Q: What stands out at this site?

A: A proline on a strand flanked by helices, in a Pseudomonadota OmpA family protein. The binder is a nanobody. Structures and outcomes are all computed, with binding judged from how a model rates the interface.

Q: The target sequence is: MSSIEAIKSELGATETARGTLVALPGDVLFDFDKADIRPSARPILAKLAQLIESEKPGSISIEGHTDSKGDESYNDRLSLARARAVRDFLKDVHQVPGDTMKATGLGEDRPTAPNANPDGSDDEQGRQQNRRVEIVLGDG

The starting nanobody, numbered sequentially, is: EVQLVESGGGQVETGGSLRLSCQASGSTFSITLMAWFRQRPGKEREFVATIFIKSGLATYGSSVKGRFTISRDNAKSTVYLQMNSLKPEDTAVYYCYAWQGTQGSWGQGTQVTVSS

Computed backbone of the complex, before any changes:
Amino acid sequence: MSSIEAIKSELGATETARGTLVALPGDVLFDFDKADIRPSARPILAKLAQLIESEKPGSISIEGHTDSKGDESYNDRLSLARARAVRDFLKDVHQVPGDTMKATGLGEDRPTAPNANPDGSDDEQGRQQNRRVEIVLGDG
Amino acid sequence: EVQLVESGGGQVETGGSLRLSCQASGSTFSITLMAWFRQRPGKEREFVATIFIKSGLATYGSSVKGRFTISRDNAKSTVYLQMNSLKPEDTAVYYCYAWQGTQGSWGQGTQVTVSS
């Protein structure tokens, strides 16, 4: 197994039409309601930087997402701040060229799981799945 | 899908120790990291510790570093949280968490109560 394949396996990377997707859980990367990268998350982002160095993508999209709790405009700002924190960490600590990376905040608008059960009650597991940062490594 | 079952919670006096276990079942091959979180009374759920399943690399929240140790037994699909020098502020529901690269799974939680 190549070192690229080992890194992809550890990060749970998947191949998509947009390129290689890595989705990182927000609850592991950030404290509640914060956009600062936890010190404990730095090894995760170091693995992502290793993948970037190996893949040499032409473009990198860093997309922040929240669950549906809270104010929509707040979630837009939080998701953008979180995406920017990941971009800045990759740029400043791991020397990823800043002009290859685009940070976007998508707020609560792109769920990958239901935020609520069909009866309207809270779906905690779905909300946790929606709290994430997605990184897409594209060809350019 | 992955199911997580925590065990080992209970009541202990200040200064005591407990070991929590979290056994994963289902599609466990896809798990890339596991973690412990806790929710103290009246507080939001907070990070405790995480471990990368393949490498064993572990990291800790600042309030537990030096007192808690996360470990894994990959043959049993199980992670452990050894909690030493427990304090009343460690009283919480402790949740196991598993990340499969694009989605996560939570356990139901186990209560830890540290009495004065």

Binder Thr59 and Tyr97 hydrogen-bond to target Ser40 and Gln128 respectively, while Gly104 grazes Gln129. Should T59V/Y97S/G104K bind worse than the start?

A: No, about the same is predicted, so the start stays. The pose shifts: Val59 meets target Val28, Ser40 and Ala41, Ser97 loses contact, and Lys104's backbone bonds to Gln129. Gains may offset losses.

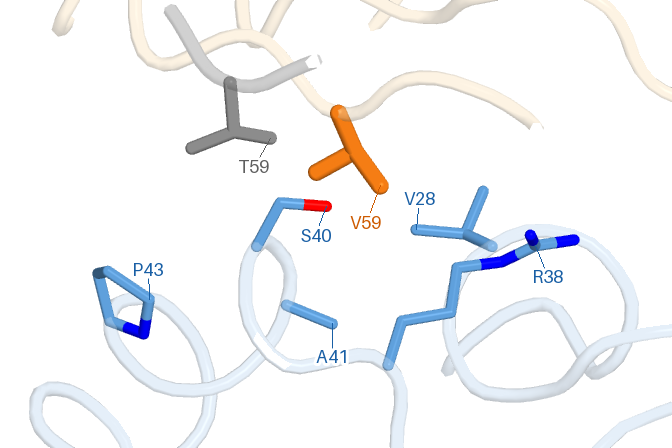
T59V near target Val28, Ser40 and Ala41, with the old side chain gray, the new orange and the target blue. These views use one predicted model apiece and draw its polar contacts as dashes; the text follows the consensus of the predictions, so the two can differ.

Q: Binder Tyr97 also rests on target Pro25 and Val28. Does Y97F leave binding unchanged?

A: No, predicted binding rises, and the change is kept. Phe97 retains Pro25 but loses the hydrogen bond. The hydroxyl may have cost more to bury than it repaid.

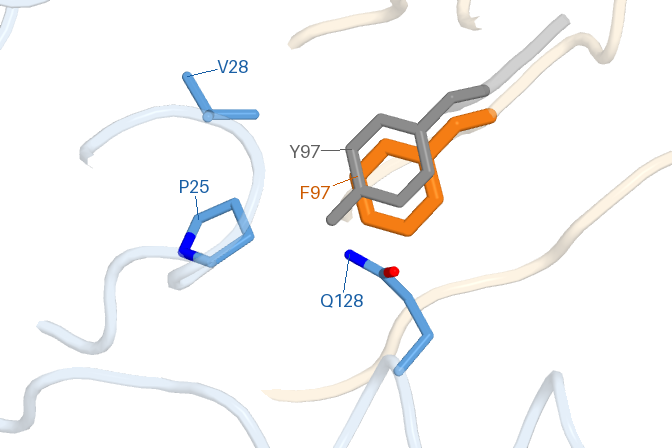
Y97F with target Pro25, Val28 and Gln128.

Q: In the binder's CDR3, Gly101 brushes target Leu11, Gly12 and Ala23, and Gly104 brushes Gln129. What should G101P/G104T do?

A: It is expected to diminish binding. Pro101 meets target Gly12, and Thr104 bonds to Gln125 and Gln129. Losing two flexible glycines may strain the loop.

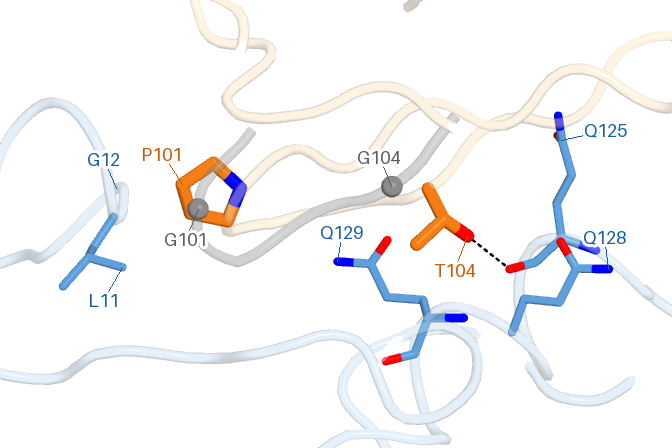
G101P/G104T with target Gly12, Gln125 and Gln129.

Q: Binder Thr32 touches target Glu10, and Gln103 touches Gln129. Is T32R/G101V/Q103K harmful or helpful?

A: Very harmful, as predicted. No reliable pose emerges, so no single change can be blamed.

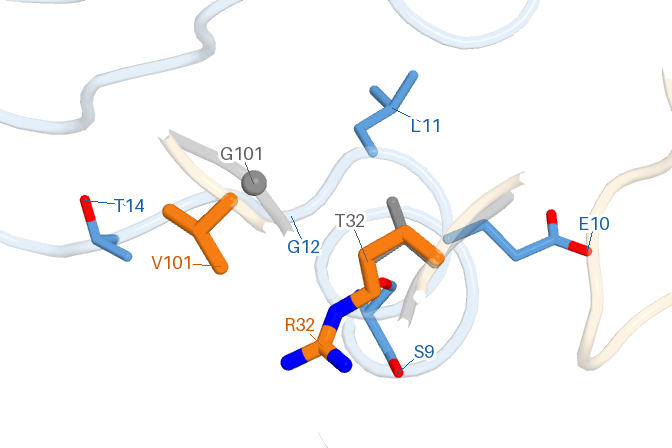
T32R/G101V with target Glu10, Leu11 and Gly12.

Q: Binder Trp99 covers target Ala23, Leu24 and Pro25, bonding to Ala23's backbone. Should W99Y bind worse than the best design so far?

A: Yes, it is predicted worse. Tyr99 keeps those contacts, but its smaller ring probably covers the strand less fully.

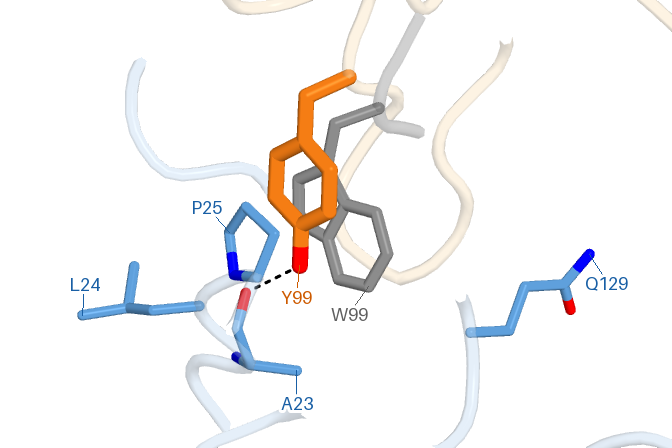
W99Y with target Ala23, Leu24 and Pro25.

Q: Does T32K/G101K/G104E, replacing the binder's Glu10 contact and both lightly touching glycines, leave binding unchanged?

A: No, predicted binding falls sharply. The placement is too uncertain to interpret, though three long, charged side chains could crowd the interface.

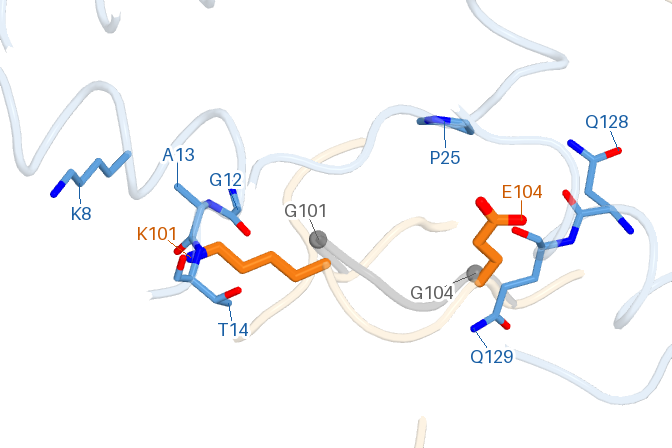
G101K/G104E overlaid on the earlier pose, near target Gly12 and Gln129.

Q: Binder Phe52 lies against target Glu10 and Ile44, and Ser55 bonds to Glu10. What is expected of F52Y/S55E/G101H?

A: Much weaker predicted binding, with no dependable pose. Glu55 might repel target Glu10, but the other changes could be responsible.

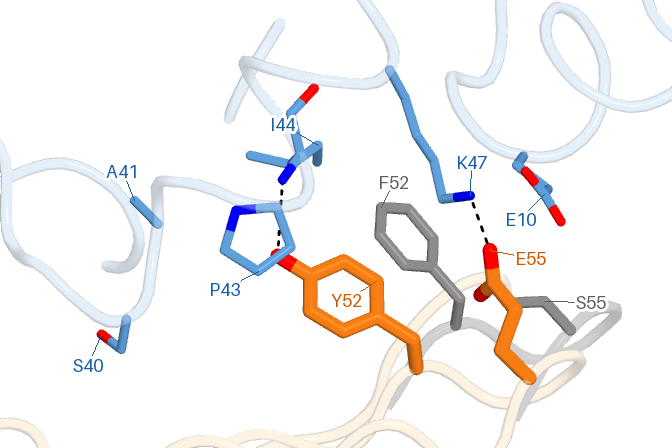
F52Y/S55E with target Glu10, Ile44 and Lys47.

Q: With binder Thr32 on target Glu10 and Gly104 skimming Gln129, is T32V/G104S harmful or helpful?

A: Helpful in the prediction, and both carry forward. Val32 and Phe52 now meet target Leu11, while Ser104 bonds to Gln128 and Gln129. Nonpolar packing and the new bonds could both contribute.

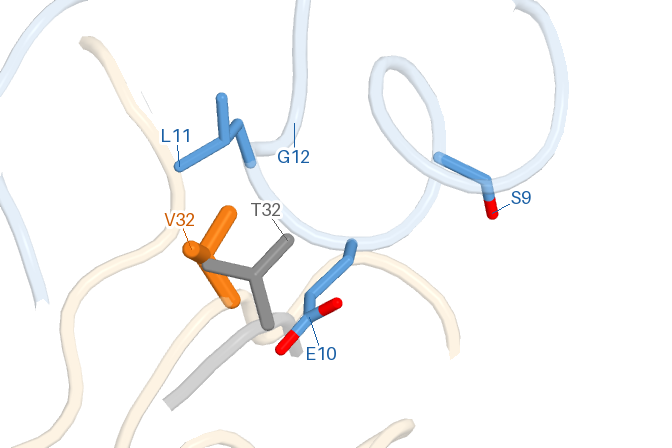
T32V with target Glu10, Leu11 and Gly12.

Q: Binder Gly101 now grazes target Ala23, while Thr102 and Ser104 bond to Gln129. Should G101E/T102I/S104P bind worse?

A: Yes, worse is predicted. Glu101 reaches target Gly12 and Thr14, and Pro104's backbone bonds to Gln125, but the bonds to Gln128 and Gln129 vanish, which may explain it.

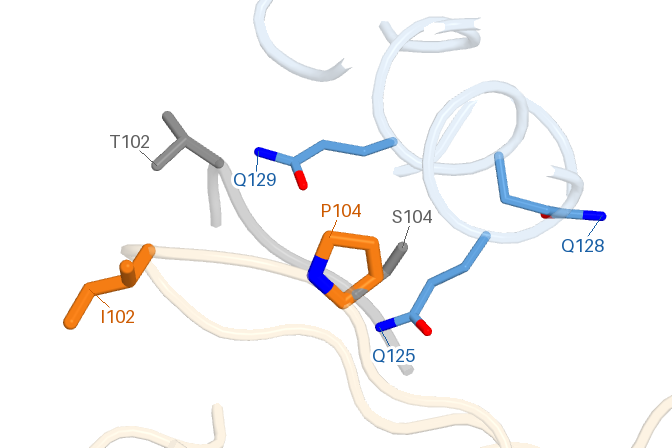
T102I/S104P with target Gln125, Gln128 and Gln129.

Q: Does G101F alone, at that faint contact with target Ala23, leave binding unchanged?

A: No, modelled binding drops steeply, although Phe101 reaches target Thr14 and Leu21. The loop probably needs glycine's small size or flexibility, which fits every earlier variant replacing it.

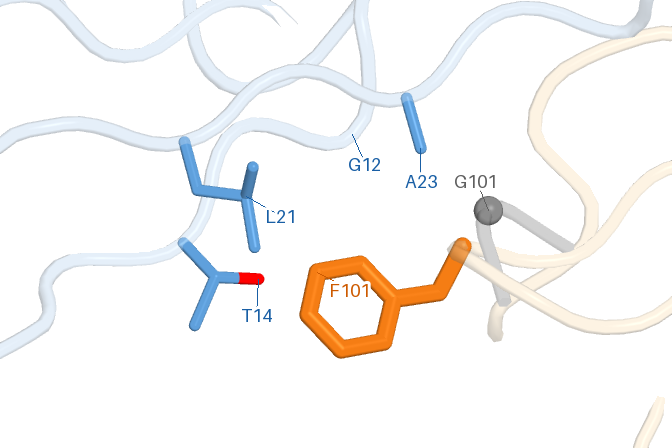
G101F with target Thr14, Leu21 and Ala23.

Q: Binder Thr102 holds target Gln129 through its backbone. What should T102M do?

A: It is expected to have essentially no effect and is not kept. Met102 adds contact with target Thr112, and the backbone bond survives, presumably needing no particular side chain.

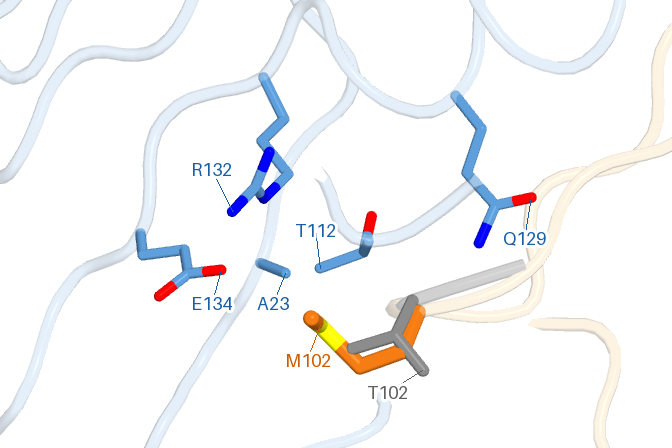
T102M with target Thr112 and Gln129.

Q: Binder Leu33 sits on target Pro25, and Leu57 on Pro43. Is L33I/L57V harmful or helpful?

A: It is predicted to be very harmful. Val57 keeps Pro43, but Ile33 loses Pro25, and binder Phe52 leaves Leu11. Side chains branching nearer the backbone may lack leucine's reach.

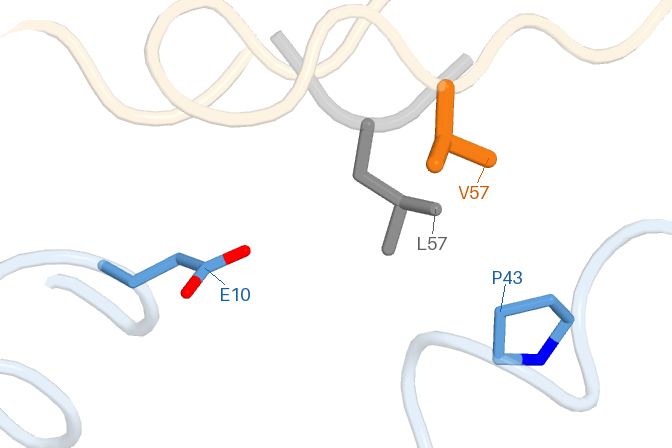
L57V with target Glu10 and Pro43.

Q: Binder Phe29 has no lasting target contact. Should F29S bind worse?

A: No, it is predicted about level and is set aside. Ser29 also stays clear of the target, probably explaining the indifference.

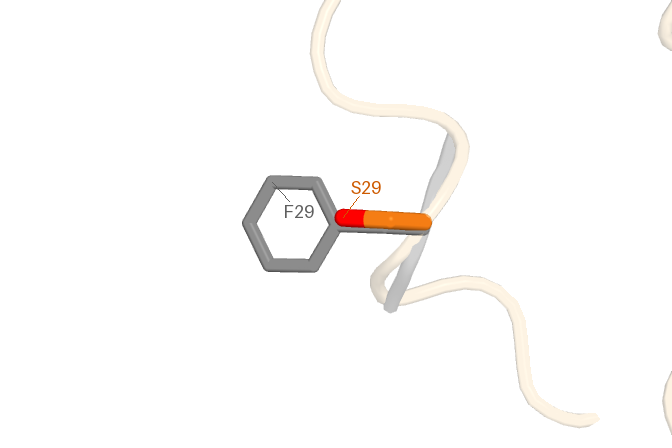
F29S, with no target residue near enough to draw.

Q: Binder Val32 contacts target Leu11, and Gln103 skims Gln129. Does V32A/Q103L leave binding unchanged?

A: No, computed binding declines. Leu103 remains marginal, Ala32 meets target Glu10 instead, and Phe52 also loses Leu11. Although binder Trp99 picks up Leu11, alanine may leave that patch underfilled.

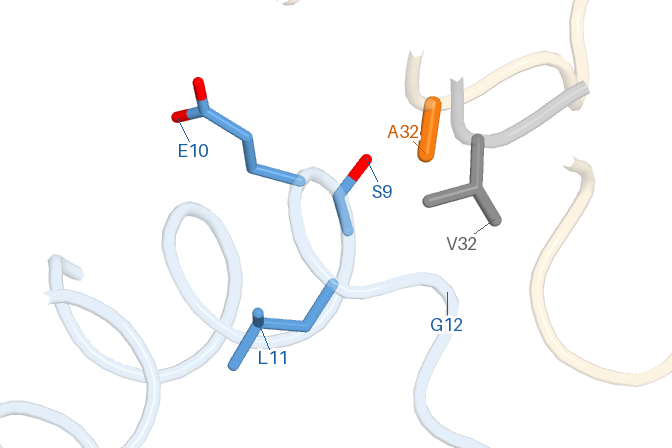
V32A with target Glu10 and Leu11.

Q: Binder Phe97 now touches target Pro25 and Gln128, Thr102 bonds to Gln129, and Phe29 touches nothing. What should F29S/F97Y/T102I do?

A: It is expected to weaken binding. The contacts persist and offer no explanation. The restored hydroxyl is a suspect, given Y97F, but Ile102 could also matter.

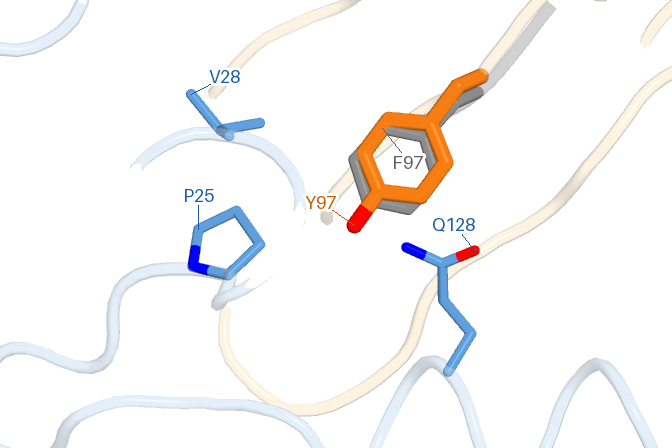
F97Y with target Pro25, Val28 and Gln128.

Q: Binder Ser55 hydrogen-bonds to target Glu10. Is S55I harmful or helpful?

A: Neither; it is predicted roughly neutral and is not adopted. Ile55 leans on target Glu10 and Lys47, perhaps compensating for the lost bond.

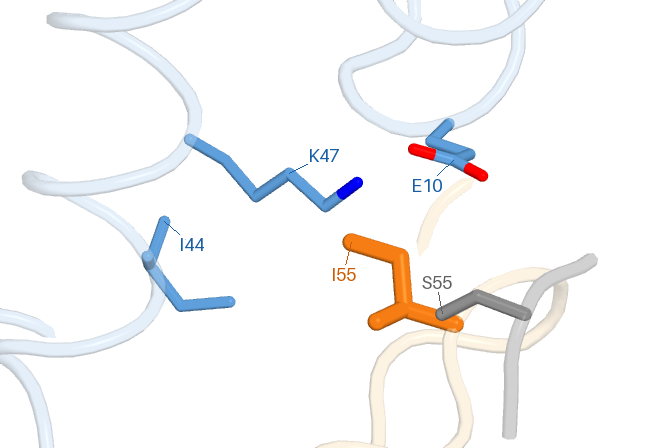
S55I with target Glu10, Ile44 and Lys47.

Q: Binder Trp99 now spans target Ala23, Leu24, Pro25 and Arg132. Should W99M bind worse?

A: Yes, the prediction is worse. Met99 touches only target Pro25 and Ile44, losing the Ala23 bond. As with tyrosine, a smaller side chain seems a poor substitute for the broad indole.

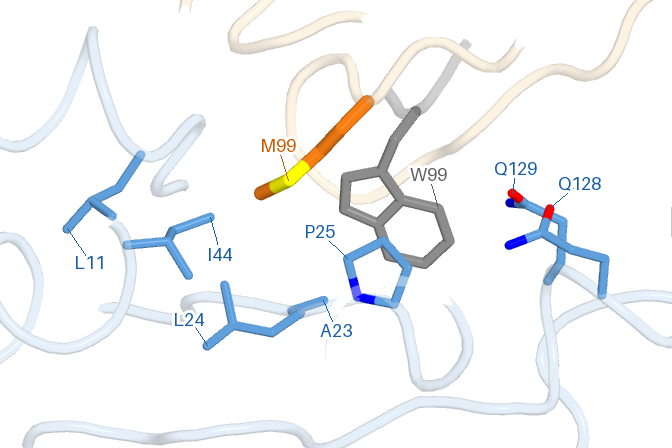
W99M with target Ala23, Pro25 and Ile44.

Q: Binder Ala58 makes no regular contact, Phe97 touches target Pro25 and Gln128, and Thr102 bonds to Gln129. Does A58T/F97N/T102M leave binding unchanged?

A: No, predicted binding improves, and all three are kept. Thr58, Asn97 and Met102 merely graze target Ser40, Gln128 and Gln129 respectively, which does not explain the gain. Binder Glu44 gains a salt bridge to target Lys69 but also nears the like-charged Glu124.

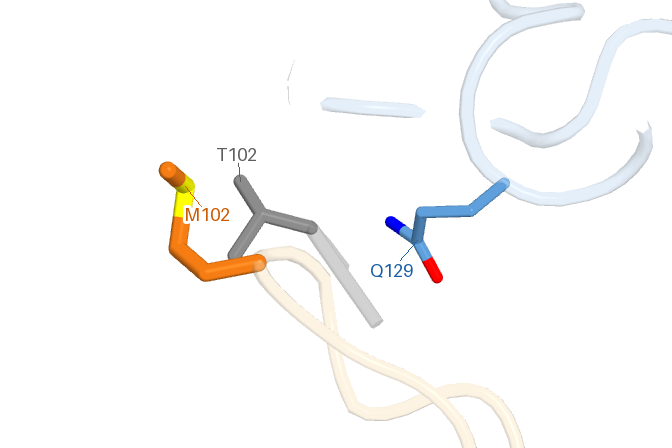
T102M with target Gln129.

Q: Which design is best overall?

A: That one, carrying T32V/A58T/Y97N/T102M/G104S. It is predicted to bind far better than the start, with a confidently modelled interface.

Its sequence is: EVQLVESGGGQVETGGSLRLSCQASGSTFSIVLMAWFRQRPGKEREFVATIFIKSGLTTYGSSVKGRFTISRDNAKSTVYLQMNSLKPEDTAVYYCNAWQGMQSSWGQGTQVTVSS

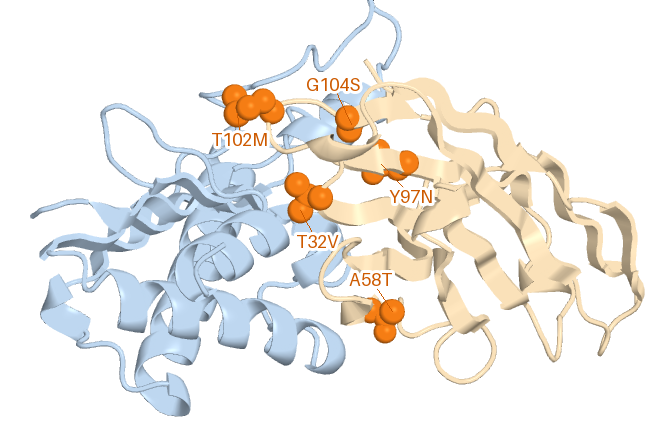
The final complex, with the target pale blue, the binder pale orange and side chains that differ from the start as orange spheres.

Q: What does this target want from a binder?

A: The predictions favor broad nonpolar cover of the target's Ala23–Pro25 strand by binder Trp99 and Leu33, and a flexible glycine at binder position 101. The favored design also places Val32 on target Leu11, Phe52 and Leu57 around Ile44, and small, polar Ser104 against Gln129. Its framework Glu44 and Arg45, never varied, pair with target Lys69, Arg127 and Glu124.

Binder positions 29, 55 and 102 tolerate the single changes tried, and 97 need not be aromatic. The predictions disfavor shrinking Trp99, replacing Gly101, choosing tyrosine over phenylalanine at 97, and swapping Leu33 and Leu57 together for isoleucine and valine.